The target is a DinB family protein from Chloroflexota, and the sequence used here may be just one domain of it. Its binding site combines helical surface with neighbouring loops, offering aromatic rings, prolines and several charged side chains.

Target sequence: MNVLDEFRWQARTSYEWLESIVADVTPEQARWRPPGRANTIATTYAHIVRNIDEDLNHWMFRRPMLNEGPWRGQTGLVSGRPEWEQNAIDWPALREYGRAMCAFAVETVDALTEDDLAIVTDLSTADIEVWHGIDIVRLTVGHHVRMHGGEIACLKGLEGLKGYRSGLDTSRP

The starting design is an 82-residue minibinder: DEEDEFEEMQEEQYEDFLELIEDFYELIEELDLTPEQKERAENFLDELEEYAEYIYKNGYPLALNFFRNMIEDFLRFVRRRR

This is the structural model for those sequences.
């Protein structure tokens, strides 16, 4: 098994899992503001799916984000203004954008070559050192989706939903 | 040579994309959409066409099936919204 096969497996399993996590979330539940400084489900999901768009389109391949093209203005996401996202997010539309971004990530990872993993990108303006394509892909298909998917599952639990729909469900009755 | 083959592939992909977009413009006329739904769908296609121009002009093609599926999903979503 090589690293590209691993990334392909990661993309397929992680994004299918993410969509299963949010499948039963209503717009009201997505907008619910937990106590303290925790994010809403809507904001957390937006962060995951917009990062796919940004990491793969902007940072890795140096091309426009889909959120700055066909998806512009469709979901309530606004660039650089997280507090606006909390109040403006259209949850059903965001879910459609998210599905498109998950499909995009799977297709992109399926098409990657070893040369793509060696692409050099400079994220120093984002307080990140010089990265290679492999670092971007590893972050996108692995770390980000799993960490924030677990965060969403926890937020669901606080609202009285089962955090996970299938597999290991440790929610109390 | 290799550069010519790449440029021919880009042109074919872009031509296939434009044909796909035209098919969806025709479909939008056949669908029973409100004026607001139609405008939203046409704006989505217009923005996607501009996006694809950047992509194909700069040698970053996406698979045609991705665009087709995304447009189909978006149109289903738009039709559900009243």
């Amino acid at each position: 098994m090589n690293v590209l096969d691993e990334f392909r497996w990661q993309a397929r399993t992680s994004y299918e899992w993410l969509e299963s996590i949010v499948a039963d979330v209503t717009p009201e539940q997505a907008r619910w503001r937990p106590p303290g400084r925790a994010n809403t489900i809507a904001t957390t999901y937006a962060h995951i799916v917009r990062n796919i768009d940004e990491d793969l389109n902007h940072w890795m391949f140096r091309r426009p984000m889909l959120n700055e093209g066909p998806w512009r203005g469709q979901t309530g996401l606004v660039s650089g203004r997280p507090e606006w996202e909390q109040n403006a997010i259209d949850w059903p539309a965001l879910r459609e954008y998210g599905r498109a971004m998950c499909a995009f990530a799977v297709e992109t990872v399926d098409a990657l070559t070893e040369d793509d993993l060696a692409i050099v990108t400079d994220l120093s303006t984002a307080d990140i050192e010089v990265w290679h394509g492999i670092d971007i892909v590893r972050l996108t298909v692995g770390h980000h989706v799993r960490m924030h998917g677990g965060e969403i599952a926890c937020l669901k639990g606080l609202e009285g939903l089962k955090g996970y729909r299938s597999g290991l469900d440790t929610s109390r009755p | 040579d290799e550069e010519d083959e790449f440029e021919e592939m880009q042109e074919e992909q872009y031509e296939d994309f434009l044909e796909l977009i035209e098919d969806f413009y025709e479909l939008i006329e056949e669908l029973d959409l409100t004026p607001e739904q139609k405008e939203r769908a046409e704006n989505f296609l217009d923005e996607l066409e501009e996006y694809a121009e950047y992509i194909y002009k700069n040698g970053y093609p996406l698979a045609l099936n991705f665009f087709r599926n995304m447009i189909e999903d978006f149109l289903r979503f738009v039709r559900r919204r009243r």

The binder's second helix lies along target residues Pro64, Pro70, Trp71 and Gln74, while its third reaches from target Asp90 to Glu107. Every structure and binding outcome here is computed, and none has been measured. Each step makes a change to the binder and is compared with the parent sequence, meaning the best design so far.

## Step 1: Glycine at 47

What is the effect of p.Glu47Gly on binding to the target?

Prediction: Positive.

In the binder's second helix, Glu47 rests against target Gly69 and Pro70. Glycine only grazes them, but the backbone of binder Arg40 gains a hydrogen bond to target Gln74. Removing a long, charged side chain may let the helix settle closer to this loop. The change joins the parent sequence.

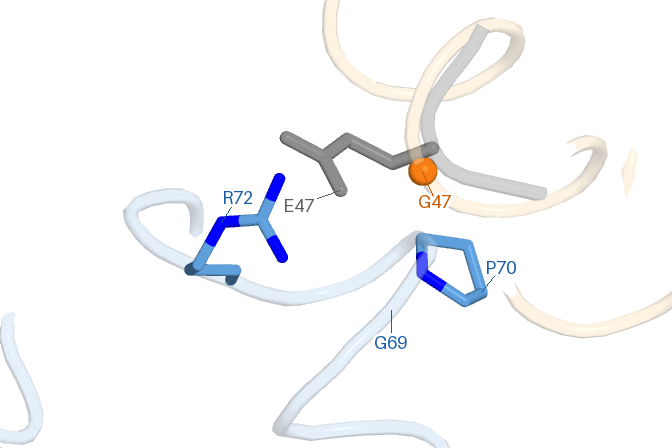
The p.Glu47Gly change beside target Gly69, Pro70 and Arg72, with the old side chain gray, the new one orange and target residues blue. Only one of the repeated predictions is pictured each time, with dashes for its possible hydrogen bonds; a bond that most other predictions lack is treated as absent in the text.

## Step 2: Phenylalanine at 62

Does p.Leu62Phe tend to improve or spoil binding?

Prediction: It seems to do neither.

Neither leucine nor phenylalanine makes lasting contact with the target from this binder loop position, so the ring apparently has nothing to work with. Elsewhere, binder Tyr51 loses touch with target Met65. Leu62 stays.

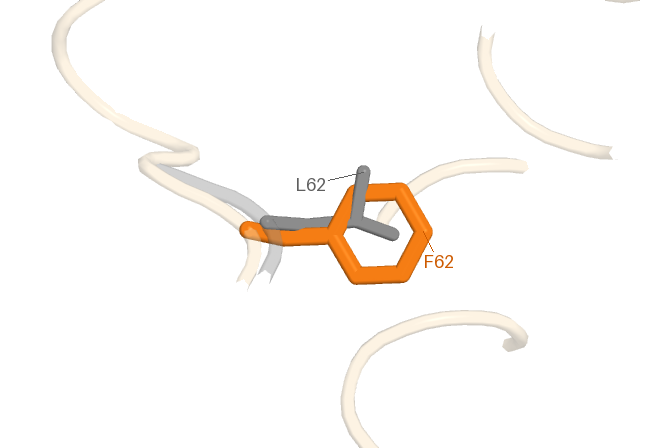
The p.Leu62Phe change, with no target residue near enough to be drawn.

## Step 3: Tryptophan at 77

Would p.Phe77Trp hurt the binder's grip?

Prediction: No, binding should hold steady.

Phe77, in the binder's third helix, lies against target Pro92, Ala93 and Glu96. Tryptophan covers the same residues, while binder Arg80 loses its salt bridge to Glu96. The larger ring finds no new partner, and the parent sequence keeps phenylalanine.

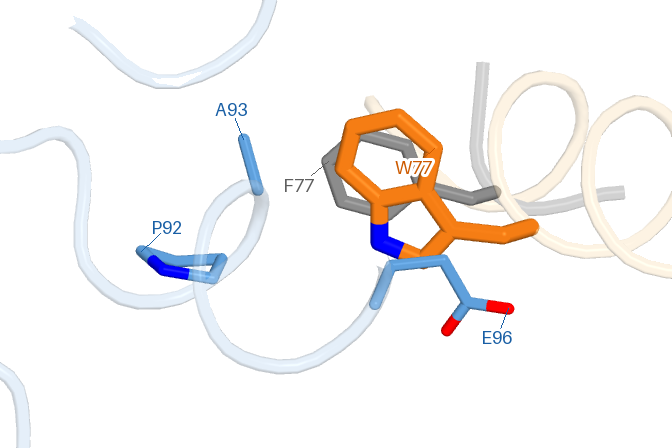
The p.Phe77Trp change with target Pro92, Ala93 and Glu96.

## Step 4: Tyrosine at 74

How does p.Phe74Tyr affect binding?

Prediction: Neutral.

Binder Phe74, also in the third helix, sits against target Trp71 and Gln74. Tyrosine keeps both contacts and adds a hydrogen bond to Gln74. Binder Phe44 also reaches that glutamine, while binder Tyr60 slips off target Phe61. The new bond may only repay the cost of taking a hydroxyl out of water. Phe74 stays.

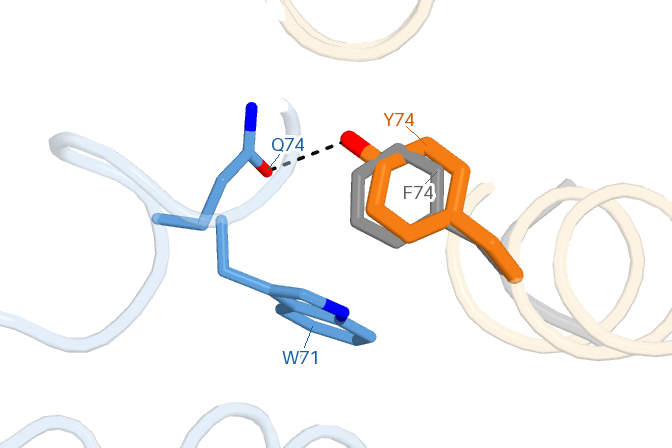
The p.Phe74Tyr change with target Trp71 and Gln74.

## Step 5: Tryptophan at 66

Is p.Phe66Trp likely to improve binding or spoil it?

Prediction: Neither, it appears.

From the third helix, binder Phe66 meets target Ala103, Phe104 and Glu107. Tryptophan holds the last two and swaps Ala103 for target Leu66, while binder Tyr60 again leaves target Phe61. This looks like a trade of one hydrophobic contact for another, and the change is dropped.

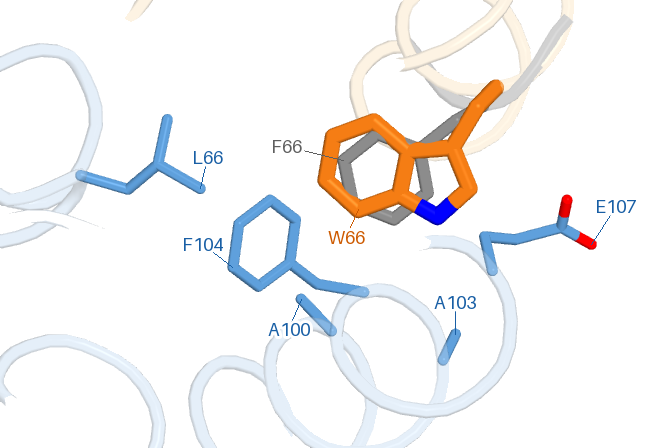
The p.Phe66Trp change with target Leu66, Ala100, Ala103, Phe104 and Glu107.

## Step 6: Methionine at 63

Would p.Ala63Met weaken the binder's hold on the target?

Prediction: No, it should improve it.

Ala63, in the binder loop before the third helix, hardly reaches target Glu107. Methionine nestles against both Glu107 and Phe104. Other binder residues gain too: Tyr60 hydrogen-bonds to the backbone of target Arg62, Phe66 meets target Ala100, and Met70 meets target Trp71. A long, flexible, nonpolar side chain plausibly fills space that alanine leaves empty. Met63 joins Gly47 in the parent sequence.

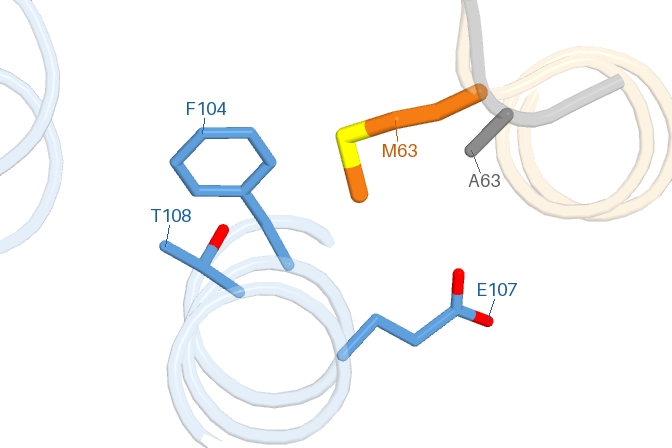
The p.Ala63Met change with target Phe104, Glu107 and Thr108.

## Step 7: Lysine at 43

What does p.Asn43Lys do to binding?

Prediction: The effect is neutral.

Asn43, in the binder's second helix, just brushes target Gln74. Lysine extends to target Arg72 and Gly73 as well, but all these contacts are faint, probably too faint to matter. Asn43 is retained.

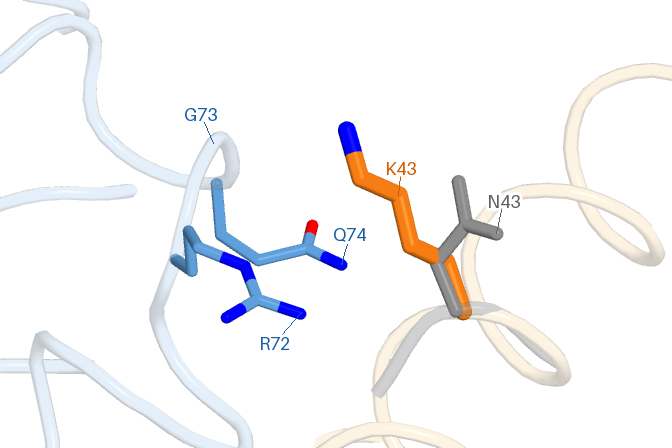
The p.Asn43Lys change with target Arg72, Gly73 and Gln74.

## Step 8: Tyrosine at 44

Does p.Phe44Tyr tend to help or harm binding?

Prediction: It tends to harm it.

Binder Phe44 presses on target Pro70 and Trp71 from the second helix. Tyrosine does the same and adds a hydrogen bond to Trp71. However, binder Arg40 loses its salt bridge to target Asp90, and binder Phe66 parts from target Leu66 and Ala100. Accommodating the hydroxyl may shift the binder enough to loosen distant contacts. The parent sequence keeps Phe44.

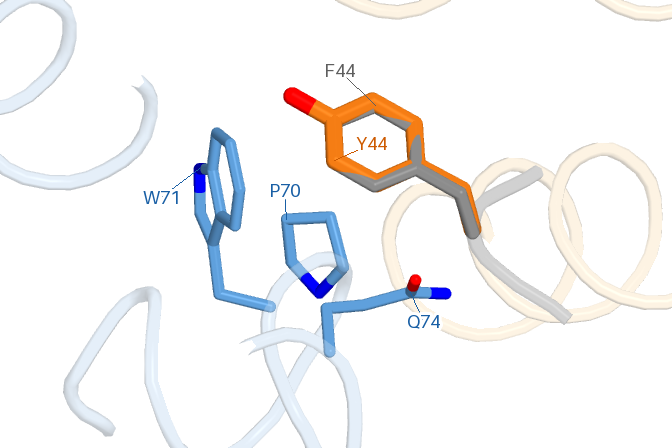
The p.Phe44Tyr change with target Pro70, Trp71 and Gln74.

## Step 9: Tyrosine at 77

Would p.Phe77Tyr hurt the binder's grip?

Prediction: No, it should stay about the same.

Tyrosine covers target Pro92, Ala93 and Glu96 just as phenylalanine does. Binder Tyr51 picks up target Gly69, while binder Tyr54, Tyr60 and Phe66 lose target Arg63, Phe61 and Ala100, respectively. Together with step 3, this suggests the patch accepts any of these aromatic rings. Phe77 stays.

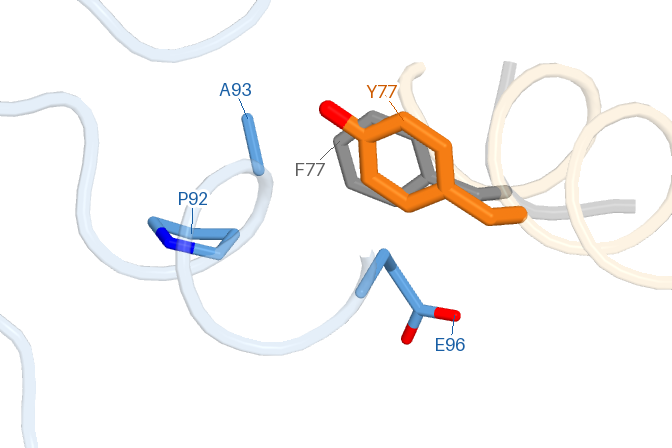
The p.Phe77Tyr change with target Pro92, Ala93 and Glu96.

## Step 10: Lysine at 40

What is the effect of p.Arg40Lys on binding?

Prediction: Neutral.

Arg40, in the binder's second helix, hydrogen-bonds to target Gln74 through both side chain and backbone, and forms a salt bridge with target Asp90. Lysine retains only the bond from its backbone. The contacts do not explain why this costs so little, though polar pairs exposed to water often contribute less than they appear to. Arg40 remains.

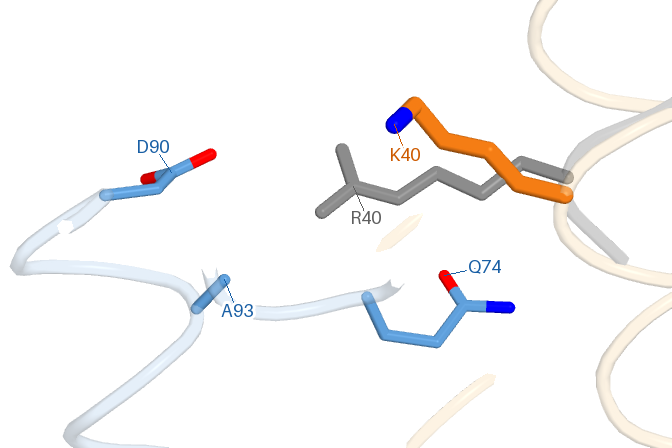
The p.Arg40Lys change with target Gln74, Asp90 and Ala93.

## Step 11: Phenylalanine at 63

Does p.Met63Phe tend to improve or spoil binding?

Prediction: It seems to do neither.

In the binder loop, phenylalanine keeps methionine's contacts with target Phe104 and Glu107 and adds target Thr108 and Ala111. Meanwhile, binder Glu50 loses its salt bridge to target Arg72, binder Tyr51 its hydrogen bond to the backbone of target Pro64, and binder Ile55 its contact with target Arg63. Local gains may be offset along the second helix. Met63 stays.

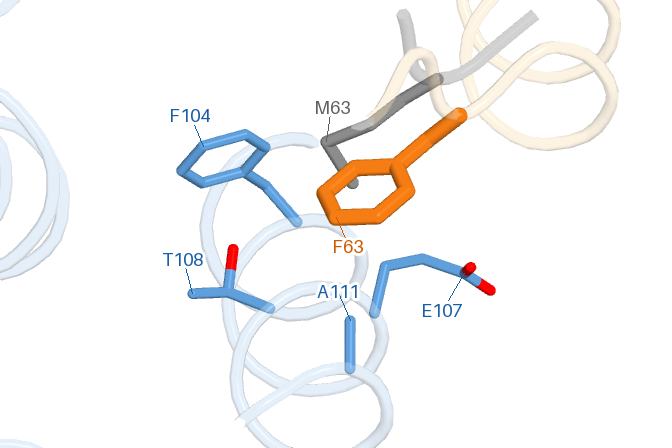
The p.Met63Phe change with target Phe104, Glu107, Thr108 and Ala111.

## Step 12: Serine at 81

Would p.Arg81Ser loosen the binder's hold?

Prediction: No, binding should hold steady.

Arg81, in the binder's tail, forms a salt bridge with target Asp90, whereas serine makes no consistent contact. A charge pair on a presumably mobile chain end seems to be worth little. The change is not carried forward.

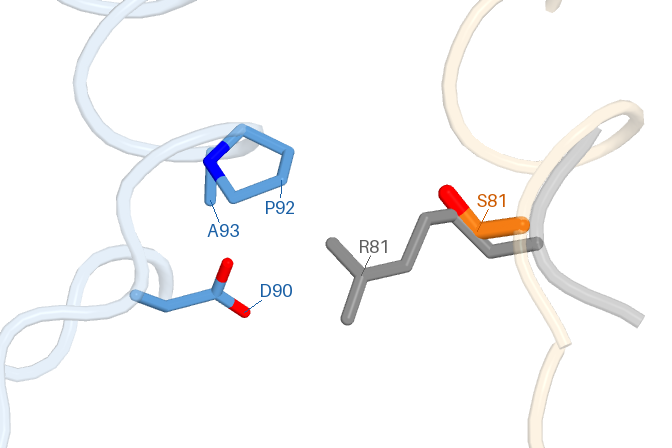
The p.Arg81Ser change with target Asp90, Pro92 and Ala93.

## Step 13: Tyrosine at 74, alongside Met63

How does p.Phe74Tyr affect binding now that the parent sequence carries Met63?

Prediction: The effect is neutral.

As in step 4, tyrosine keeps the ring's contacts with target Trp71 and Gln74, hydrogen-bonds to Gln74, and brings binder Phe44 against that residue. This time binder Tyr60 loses nothing, which suggests the hydroxyl itself offers little net benefit. Phe74 stays.

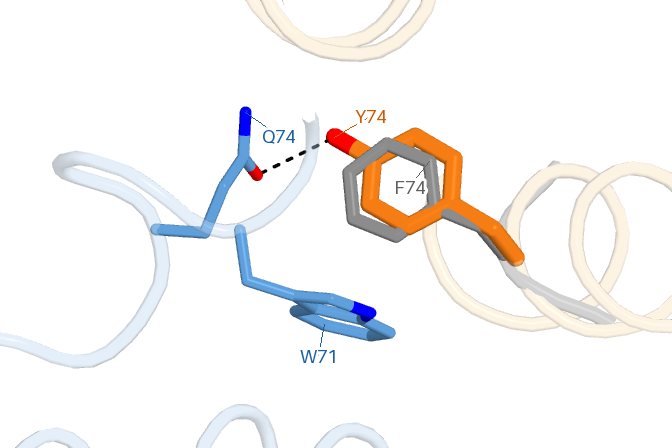
The p.Phe74Tyr change with target Trp71 and Gln74.

## Step 14: Isoleucine at 74

Is p.Phe74Ile likely to improve binding or spoil it?

Prediction: It should spoil it, by a large margin.

Isoleucine still touches target Trp71 but no longer reaches target Gln74, and binder Arg80 loses its salt bridge to target Glu96. That bridge also disappears in step 3 without a predicted penalty, so the missing ring is the likelier cause. Phenylalanine and tyrosine both span Trp71 and Gln74, which a shorter, branched side chain apparently cannot do. The change is discarded.

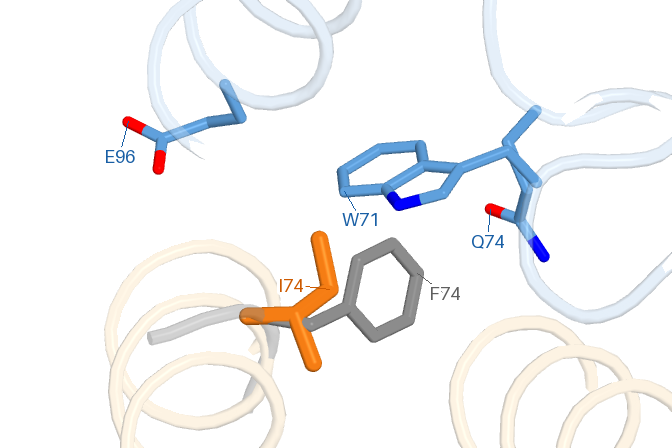
The p.Phe74Ile change with target Trp71, Gln74 and Glu96.

## Step 15: Glutamine at 48

Would p.Leu48Gln hurt the binder's grip?

Prediction: No, it should be much the same.

Leu48, in the binder's second helix, leans on target Pro70, and so does glutamine. Binder Phe44 gains target Gln74, and binder Phe67 gains target Leu66. In exchange, binder Tyr51 loses its hydrogen bond to target Asn57 and its contact with target Met65, and binder Ile55 leaves target Arg63. A polar side chain of similar size seems tolerable here, but Leu48 stays.

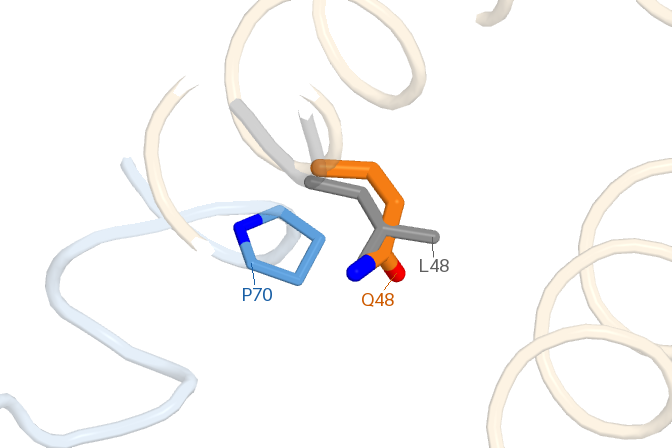
The p.Leu48Gln change with target Pro70.

## Step 16: Asparagine at 40

What does p.Arg40Asn do for binding?

Prediction: Neutral.

Like lysine, asparagine keeps only the hydrogen bond from the binder's backbone to target Gln74, giving up arginine's other bonds to Gln74 and its salt bridge to target Asp90. Since asparagine is short and uncharged, neither length nor positive charge appears essential. The parent sequence is unchanged.

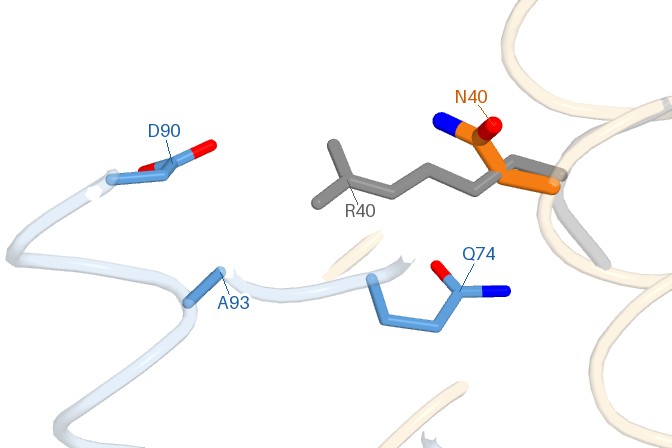
The p.Arg40Asn change with target Gln74, Asp90 and Ala93.

## What this target wants

The best design overall is p.Glu47Gly + p.Ala63Met: DEEDEFEEMQEEQYEDFLELIEDFYELIEELDLTPEQKERAENFLDGLEEYAEYIYKNGYPLMLNFFRNMIEDFLRFVRRRR

It is predicted to bind far better than the starting design, and its modelled interface is a confident one.

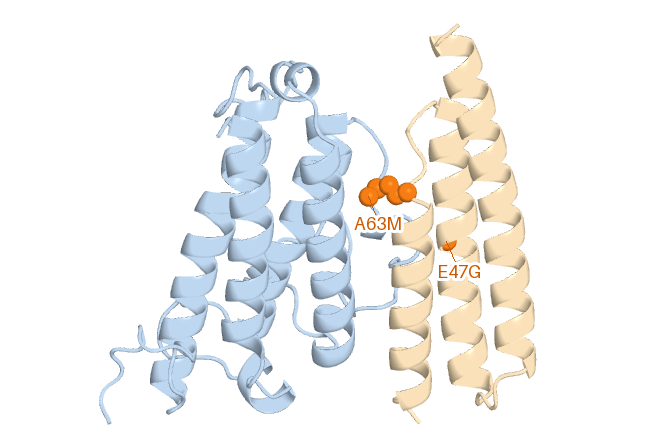
The whole final complex, with the target pale blue, the binder pale orange and the side chains that differ from the start as orange spheres.

The predictions favor an interface built on aromatic and nonpolar packing. Binder position 74 wants a ring, phenylalanine or tyrosine, across target Trp71 and Gln74. Position 44 prefers phenylalanine against target Pro70 and Trp71. Position 63 benefits from a large nonpolar side chain, methionine or phenylalanine, on target Phe104, while position 47 does better with glycine than glutamate beside target Gly69 and Pro70.

Binder positions 66 and 77 contribute further rings and tolerate larger ones. Binder Tyr51, Tyr54, Ile55, Tyr60 and Met70 also line the modelled interface, though no step tests them directly. The salt bridges from binder Arg40 and Arg81 each look dispensable.

The changes to avoid, by these predictions, are isoleucine at binder position 74 above all, and tyrosine at 44. An extra hydrogen bond is no guarantee of progress: the computed gains come where side-chain size seems better matched to the space the target offers.